# Reading a Helical Minibinder Against a MarR Family Regulator, One Mutation at a Time

The target is the MarR family EPS-associated transcriptional regulator, from Bacteria.

Target sequence: MSDSPAEIFHDPAPDPAHYALLKLIEANPDISQRELARQMGVSLGKANYCLKALMEKGFVKLENFRNSSNKLAYAYLLTPAGLEEKARVTLAFLRRKEREYETIKDEISRLRVEVQSLDAAREGDDLNAPCR

Starting binder, 87 residues: SRVIRLARRVAARAVRRMRRYIRAHPRASRDELEDRAEEINDEAAGAIFEILEREAGPGASPALRRQVRDLIFELYRRNLREIARAQ

Backbone model:
Amino acid sequence: MSDSPAEIFHDPAPDPAHYALLKLIEANPDISQRELARQMGVSLGKANYCLKALMEKGFVKLENFRNSSNKLAYAYLLTPAGLEEKARVTLAFLRRKEREYETIKDEISRLRVEVQSLDAAREGDDLNAPCR
Amino acid sequence: SRVIRLARRVAARAVRRMRRYIRAHPRASRDELEDRAEEINDEAAGAIFEILEREAGPGASPALRRQVRDLIFELYRRNLREIARAQ
């Protein structure tokens, strides 16, 4: 099992499962592994594995506290490194979405040129003139 | 270490509790089994943290805390395997 940061966040593209897990933990430290799996759309075993991997990287810690019944319970917390990693991953996803937008924008531009060429060809036929 | 030995006994007990529940509820859905496993695992994790606090106190080494964390996660996986075998 590889646990290197490069493999978790392979290439410039961040792992969507790890990003989702960091966001869910930040929003709800009391979240259970079952609820993490459900909200991530993954198996409970996958959620357990991802959570353990982030803990081994030092991004998430298991913290105990005394609940209202004076019993020890636990929560998942982002460490300072985990908060920094969440910010990095969020920015990486934004940049990826911006690239996708530019690609779609370019495709639309090419289609508009193609439609203009079809219209010019029809106009040329109607006017009995060479292509415009 | 003593913490890990005691914690392993708690985890073994939790697995036996899950097995007993599965046998007692042959018609339980996967969702019902996972709900019960969560309850059993959370109670065991609490008991394991009580052992850590009692035996090592607030000065427990990072290595010991990591071992306790790993044992708790192993318990969670163990009970998922118990559910999978019942399906």
């Amino acid at each position: 099992m590889s646990d290197s940061p490069a493999e978790i966040f392979h290439d410039p593209a961040p792992d969507p499962a790890h990003y989702a897990l960091l966001k869910l933990i930040e929003a709800n430290p009391d979240i259970s592994q079952r609820e993490l799996a459900r909200q991530m759309g993954v198996s409970l075993g996958k959620a357990n594995y991802c959570l353990k991997a982030l803990m081994e990287k030092g991004f998430v810690k298991l913290e105990n506290f005394r609940n209202s019944s004076n019993k020890l319970a636990y929560a998942y917390l982002l460490t300072p490194a985990g908060l920094e990693e969440k910010a990095r991953v969020t920015l990486a996803f934004l940049r990826r979405k911006e690239r996708e937008y530019e690609t779609i924008k370019d495709e639309i531009s090419r289609l508009r040129v193609e439609v203009q060429s079809l219209d010019a060809a029809r106009e040329g036929d109607d006017l009995n003139a060479p292509c415009r | 270490s003593r913490v890990i030995r005691l914690a392993r006994r708690v985890a073994a007990r939790a697995v036996r509790r899950m097995r007993r529940y599965i046998r007692a509820h042959p018609r339980a859905s996967r969702d019902e089994l996972e709900d019960r496993a969560e309850e059993i695992n959370d109670e065991a994790a609490g008991a394991i943290f009580e052992i850590l606090e009692r035996e090592a106190g607030p000065g427990a080494s990072p290595a010991l805390r990591r071992q306790v964390r790993d044992l708790i996660f192993e318990l969670y996986r163990r009970n998922l395997r118990e559910i999978a075998r019942a399906q």

Every structure and every binding outcome here was computed, not measured; plausible as they may be, they remain predictions.

## Helices 2 and 3 opposite Arg34 and Asn48

The first candidate carried Glu34 to Asp, on the binder's helix 2. In the starting design, our first reference, Glu34 packed against the target's Arg34 and Leu44 and formed a salt bridge with that arginine. The mutation seemed to diminish predicted affinity, so the reference stayed. The model gave no reliable placement for Asp34. Aspartate keeps the charge but is one carbon shorter, so lost reach is a fair guess.

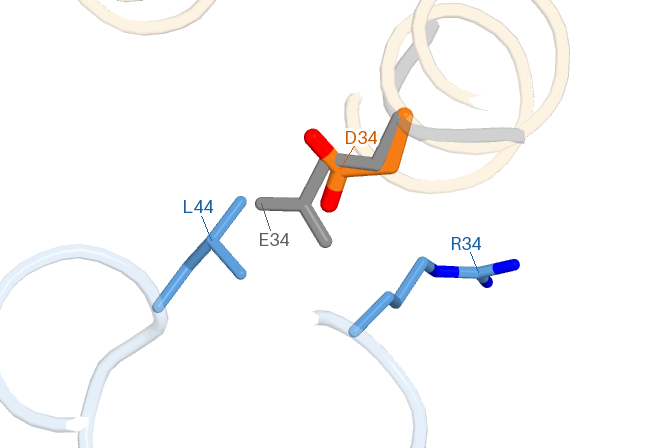
Glu34 to Asp, with the old side chain in gray, the new one in orange and the target's Arg34 and Leu44 in blue. Throughout, dashed lines are the polar contacts of just the one model drawn; some don't hold up in repeat predictions, and the text doesn't count them.

Next came Arg77 to Gln, on the binder's helix 3, where the arginine hydrogen-bonded to the target's Asn48. Applied to this binder, the mutation was predicted to be roughly neutral for binding the target, and it was not carried forward. Gln77 kept the hydrogen bond and also packed against Asn48, while binder Asp31 lost its salt bridge with target Arg34. Both side chains are polar and long enough to reach Asn48, which may be why so little changed.

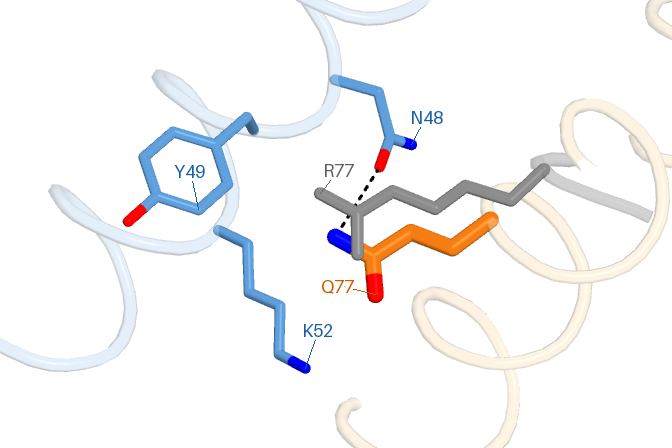
Arg77 to Gln, shown with the target's Asn48, Tyr49 and Lys52.

Back on helix 2, the third candidate had Glu38 to Gln. Glu38 had made one hydrogen bond, to the target's Ser32. Predicted binding of this binder to the target, given Glu38 to Gln, rose, and Gln38 entered the reference. The new side chain packed against Ser32 and Arg34 and hydrogen-bonded to Tyr74 and to the backbone of Arg34. A neutral amide can both donate and accept hydrogen bonds, which probably suits this polar patch.

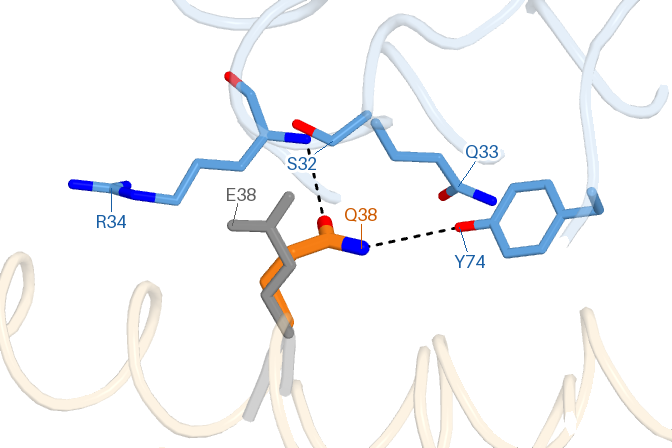
Glu38 to Gln, shown with the target's Ser32, Gln33, Arg34 and Tyr74.

## Helix 3 over Leu51, Lys52 and Met55

Now Phe73 to Asn. In the reference, Phe73 on helix 3 packed against the target's Leu51, Lys52, Met55 and Tyr76. Versus the running best, the Asn73 variant was predicted to be much the weaker binder, and Phe73 stayed. Asn73 had no dependable modelled position. Asparagine is small and polar, so it probably could not replace a large aromatic ring against this mostly greasy surface.

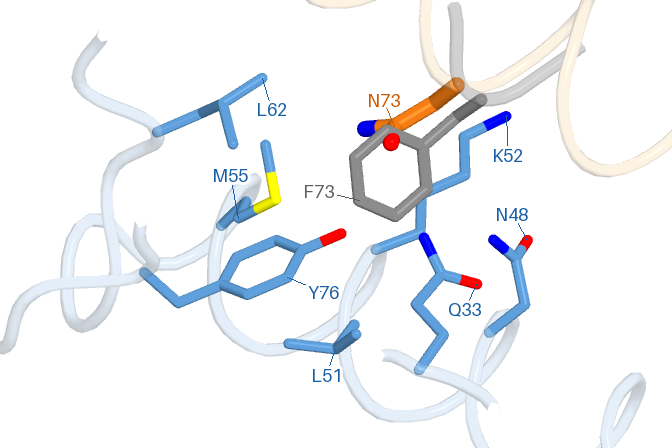
Phe73 to Asn, shown with the target's Gln33, Asn48, Leu51, Lys52, Met55, Leu62 and Tyr76.

## Helix 2 along Ser32, Arg34 and Tyr74

The following candidate had Asp31 to Met, near the start of helix 2. Asp31 held the target's Arg34 twice, by a salt bridge from its side chain and a hydrogen bond from its backbone. Here's my read on Asp31 to Met: probably a large loss in predicted affinity. The reference was unchanged. Met31 could not be placed with confidence, but methionine has no charge to offer Arg34, and that is the likeliest cost.

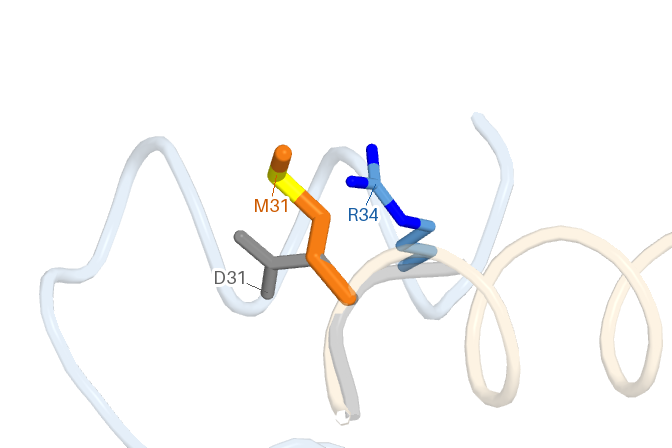
Asp31 to Met, shown with the target's Arg34.

Then Asp42 to Glu. Asp42, midway along helix 2, packed against the target's Tyr74 and hydrogen-bonded to it. By prediction, the Glu42 variant should bind the target far less tightly than the running best, so Asp42 remained. No trustworthy position emerged for Glu42. The charge was the same, which leaves the extra length as the plausible problem.

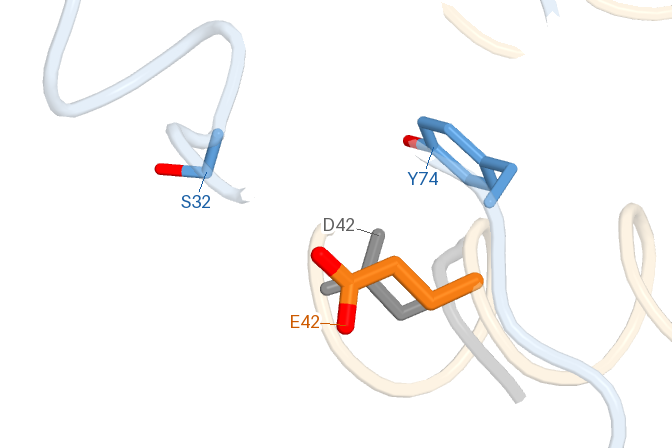
Asp42 to Glu, shown with the target's Ser32 and Tyr74.

The same position was changed again, Asp42 to Asn, in the same reference and so with the same Tyr74 contacts at stake. This mutation, too, seemed to diminish predicted affinity by a wide margin, and it was set aside. Asn42 was not placed reliably either. Asparagine is close to aspartate in size and can still hydrogen-bond, so the missing charge is a possible cause, but the contacts do not settle it.

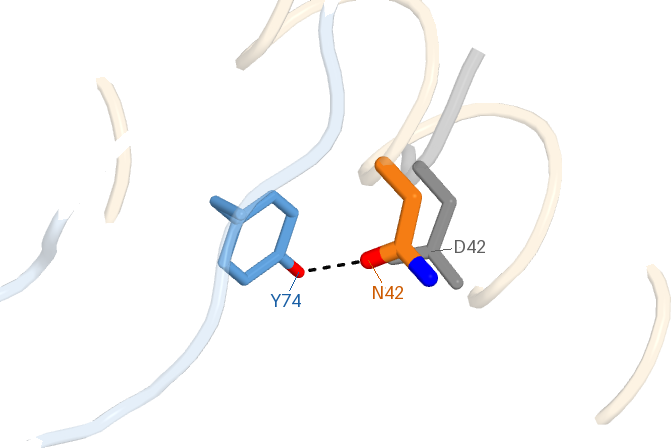
Asp42 to Asn, shown with the target's Tyr74.

Two candidates then altered Gln38, the residue gained earlier, with its packing on Ser32 and Arg34 and its hydrogen bonds to Tyr74 and the Arg34 backbone. The first was Gln38 to Asn. Applied to this binder, it was predicted to be strongly detrimental to binding the target, and Gln38 stayed. The model was unsure where Asn38 sat. Asparagine has the same amide on a shorter arm, so it may simply have fallen short.

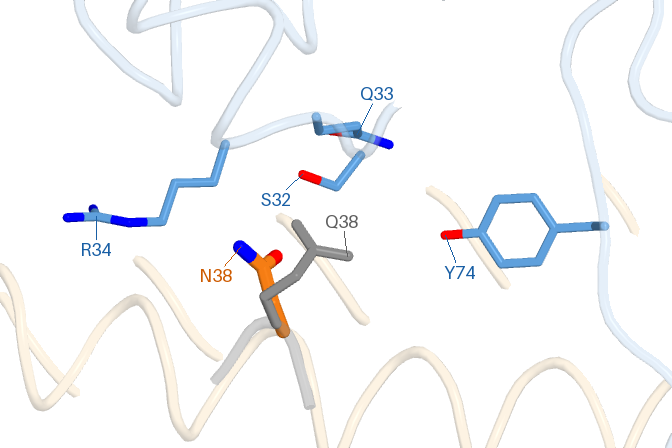
Gln38 to Asn, shown with the target's Ser32, Gln33, Arg34 and Tyr74.

The second was Gln38 to His, with the same contacts at risk. Predicted binding of this binder to the target, given Gln38 to His, dropped sharply, and again the reference held. His38 had no well-defined position. Histidine can hydrogen-bond, but its rigid ring has a different shape from glutamine's flexible chain and probably could not meet the same partners.

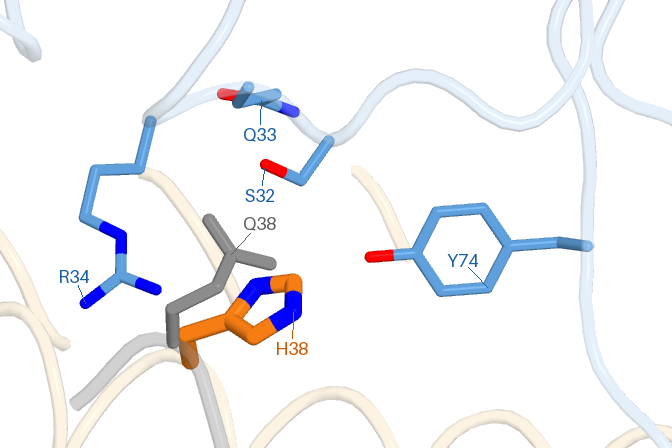
Gln38 to His, shown with the target's Ser32, Gln33, Arg34 and Tyr74.

## Helix 3 beside Met55, Leu62 and Tyr74

On to Arg69 to Glu, on helix 3. Arg69 packed against the target's Met55 and Leu62. Versus the running best, the Glu69 variant was predicted to be much the stronger binder, and it became the reference. Glu69 packed against the same two residues. Elsewhere, binder Phe73 gained packing on Asn48, and Gln38 lost its hydrogen bond to Tyr74. With the direct contacts unchanged, the reversed charge is the likeliest source of the gain: the target's Lys61 adjoins Leu62. No salt bridge was modelled, though, so that stays tentative.

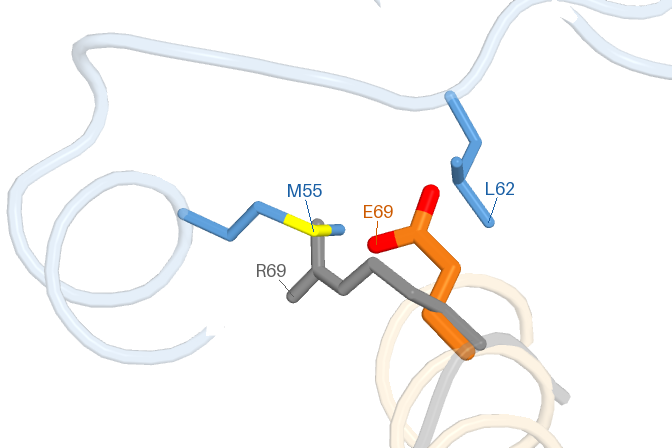
Arg69 to Glu, shown with the target's Met55 and Leu62.

The new residue was changed in turn, Glu69 to Trp, putting its packing on Met55 and Leu62 in play. Here's my read on Glu69 to Trp: probably a large loss in predicted affinity, with Glu69 retained. Trp69 packed against Met55, Leu62 and also Lys61. Yet binder Glu50 lost its hydrogen bond to the Leu72 backbone, Phe73 lost Asn48, and binder Asp70 came close to the target's like-charged Glu56. More local contact did not help; lost charge and added bulk may both have counted.

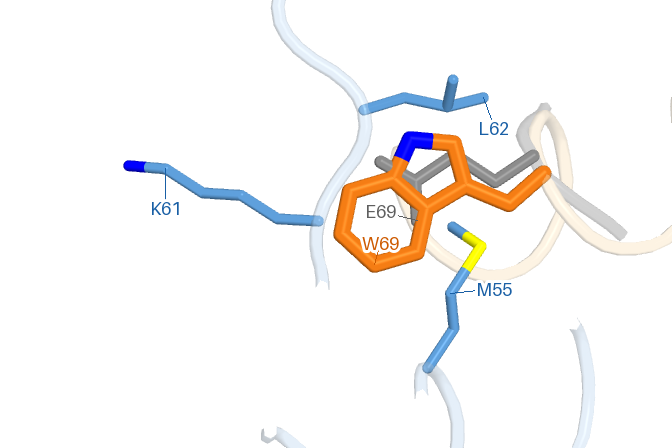
Glu69 to Trp, shown with the target's Met55, Lys61 and Leu62.

The next candidate had Tyr76 to Met, further along helix 3. The binder's Tyr76 packed against the target's Gln33 and hydrogen-bonded to its Tyr74. By prediction, the Met76 variant should bind the target more tightly than the running best, and Met76 joined the reference. Curiously, Met76 made only marginal contact with the target's Gln33, Asn48, Tyr74 and Tyr76. The contacts do not explain this gain.

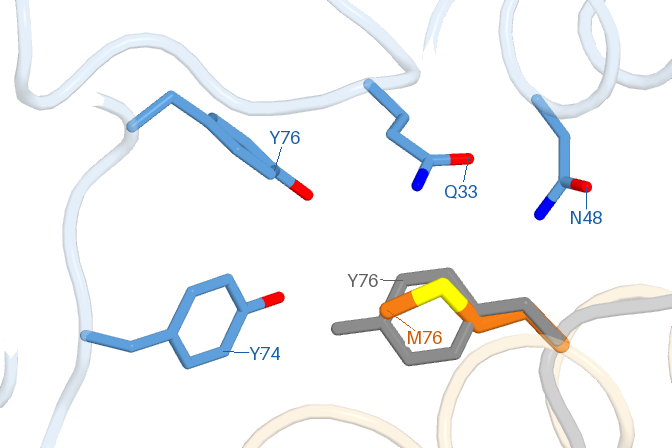
Tyr76 to Met, shown with the target's Gln33, Asn48, Tyr74 and Tyr76.

Phe73 came up again, this time as Phe73 to Leu, with packing on Leu51, Lys52, Met55 and the target's Tyr76 at stake. The mutation seemed to diminish predicted affinity greatly, and Phe73 stayed. Leu73 packed only against Met55. Some neighbours gained contacts with Leu62 and Tyr74, but binder Arg65 lost its hydrogen bond to the Leu62 backbone and Arg77 lost Asn48. Leucine is greasy but smaller and not aromatic, so it probably covered too little.

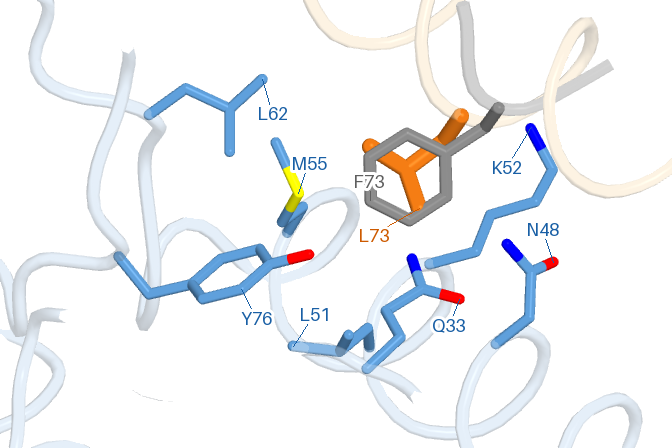
Phe73 to Leu, shown with the target's Gln33, Asn48, Leu51, Lys52, Met55, Leu62 and Tyr76.

## Helix 2 from Arg66 back to Arg34

At the far end of helix 2, the mutation was Glu53 to Lys. Glu53 formed a salt bridge with the target's Arg66 and packed against Leu72. Applied to this binder, the change was predicted to be about neutral for binding the target, and Glu53 was kept. Lys53 sat near Arg66, positive beside positive, and binder Glu50 lost its hydrogen bond to the Leu72 backbone. On charge alone I would expect a penalty; the contacts do not show why none appeared.

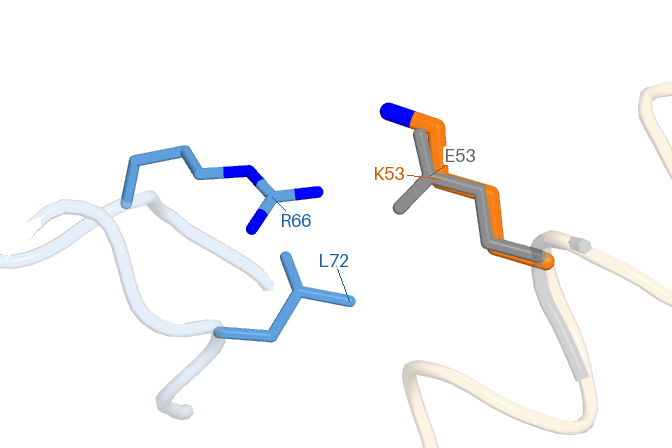
Glu53 to Lys, shown with the target's Arg66 and Leu72.

Asp42 to Asn then returned, now in a reference carrying Glu69 and Met76. Asp42 still hydrogen-bonded to Tyr74. Predicted binding of this binder to the target, given Asp42 to Asn, stayed about level this time, and Asp42 was kept. Asn42 held no lasting contact with the target. So neither the charge nor that hydrogen bond looked essential in this setting, and the contacts do not say why the earlier result differed.

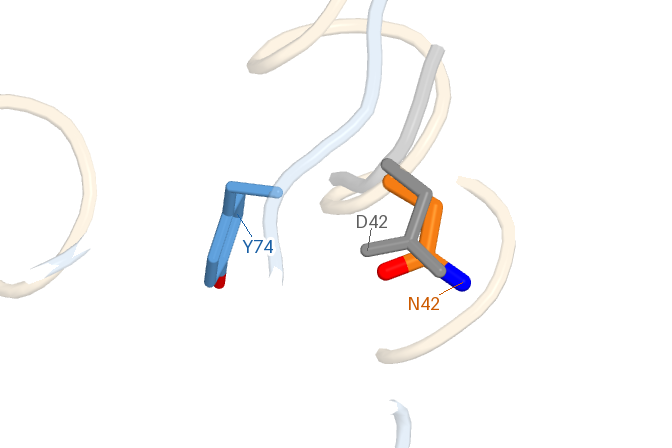
Asp42 to Asn in the later reference, shown with the target's Tyr74.

Asp42 to Gly followed, with the same Tyr74 hydrogen bond at stake. Versus the running best, the Gly42 variant was predicted to be far the weaker binder, and it was dropped. Gly42 only grazed Leu72, Ala73 and Tyr74. Binder Phe49 shifted from Leu72 and Tyr74 towards Leu62, and Glu50 lost the Leu72 backbone. Glycine has no side chain and makes a helix more flexible, which might have unsettled these neighbours.

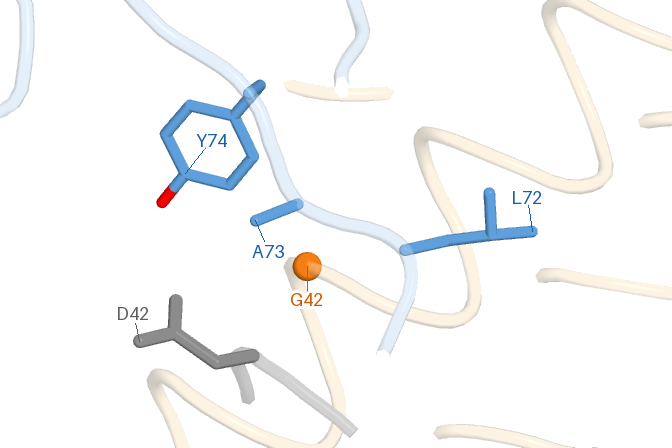
Asp42 to Gly, shown with the target's Leu72, Ala73 and Tyr74.

Next, Phe49 to Ile. Phe49 packed against the target's Asn64, Leu72 and Tyr74. Here's my read on Phe49 to Ile: probably a plain loss in predicted affinity, so Phe49 stayed. Ile49 kept Asn64 and Tyr74 but lost Leu72, and binder Glu50 and Glu53 both lost their salt bridges with Arg66. Isoleucine is smaller and lacks the aromatic ring, so it probably filled this site less well.

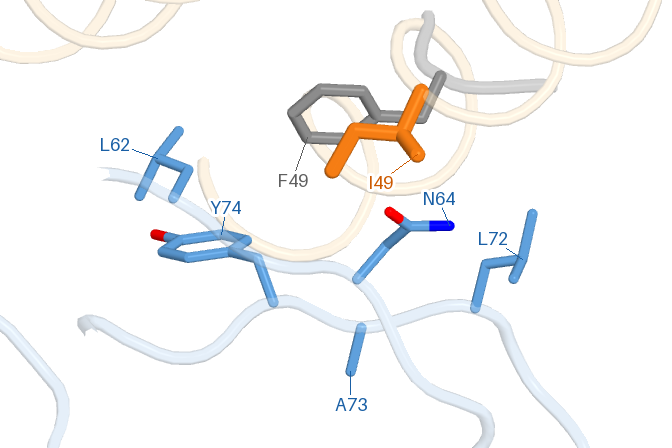
Phe49 to Ile, shown with the target's Leu62, Asn64, Leu72, Ala73 and Tyr74.

Then came Asp35 to Gln, where Asp35 formed a salt bridge with the target's Arg34. By prediction, the Gln35 variant should bind the target about as well as the running best, and it was not adopted. Gln35 hydrogen-bonded to Arg34 and packed against it, while binder Glu34 lost its own contacts with that arginine. One polar interaction may have stood in for another.

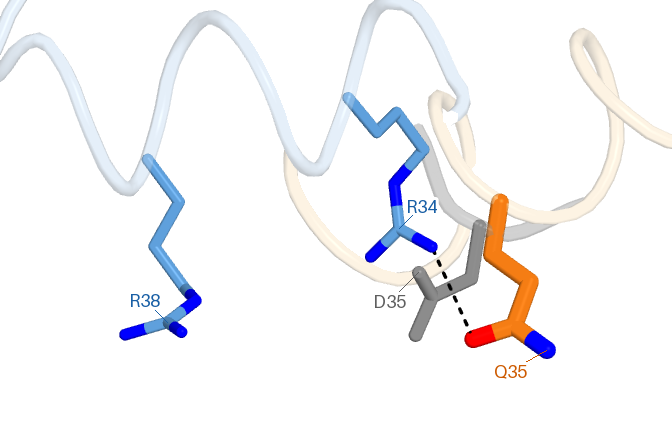
Asp35 to Gln, shown with the target's Arg34 and Arg38.

## The whole interface

The overall best was therefore the reference with Gln38, Glu69 and Met76, predicted to bind far better than the starting design, through a confidently modelled interface.

Final binder: SRVIRLARRVAARAVRRMRRYIRAHPRASRDELEDRAQEINDEAAGAIFEILEREAGPGASPALRRQVEDLIFELMRRNLREIARAQ

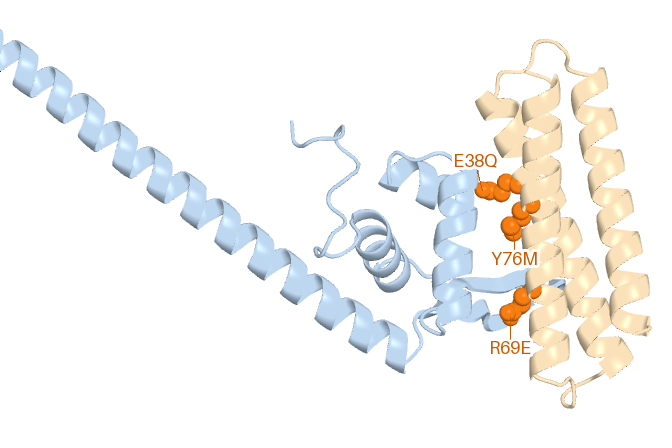
The whole final complex, with the target in pale blue, the binder in pale orange and the side chains that differ from the start as orange spheres.

## What this target wants from a binder

The predictions favor two aromatic anchors. Position 73 wants phenylalanine over Leu51, Lys52, Met55 and the target's Tyr76; both asparagine and leucine were predicted to cost a lot there. Position 49 wants phenylalanine against Asn64, Leu72 and Tyr74, with isoleucine a lesser substitute.

Around the target's Arg34, they favor acids at 31 and 34, with glutamate's length at 34. Position 35 looked more forgiving, since glutamine did about as well as aspartate. Position 38 wants glutamine specifically: glutamate, asparagine and histidine all fared worse.

At 69, glutamate beat both arginine and tryptophan, so extra bulk is best avoided. At 76, methionine was favored over tyrosine, for reasons the contacts leave open. Positions 53 and 77 tolerated the one swap tried at each, even a charge reversal at 53.

Position 42 needs the most care. Aspartate was never beaten, glycine and glutamate look best avoided, and asparagine's verdict changed with the surrounding design. That is a good reason to retest a mutation once the reference has moved on.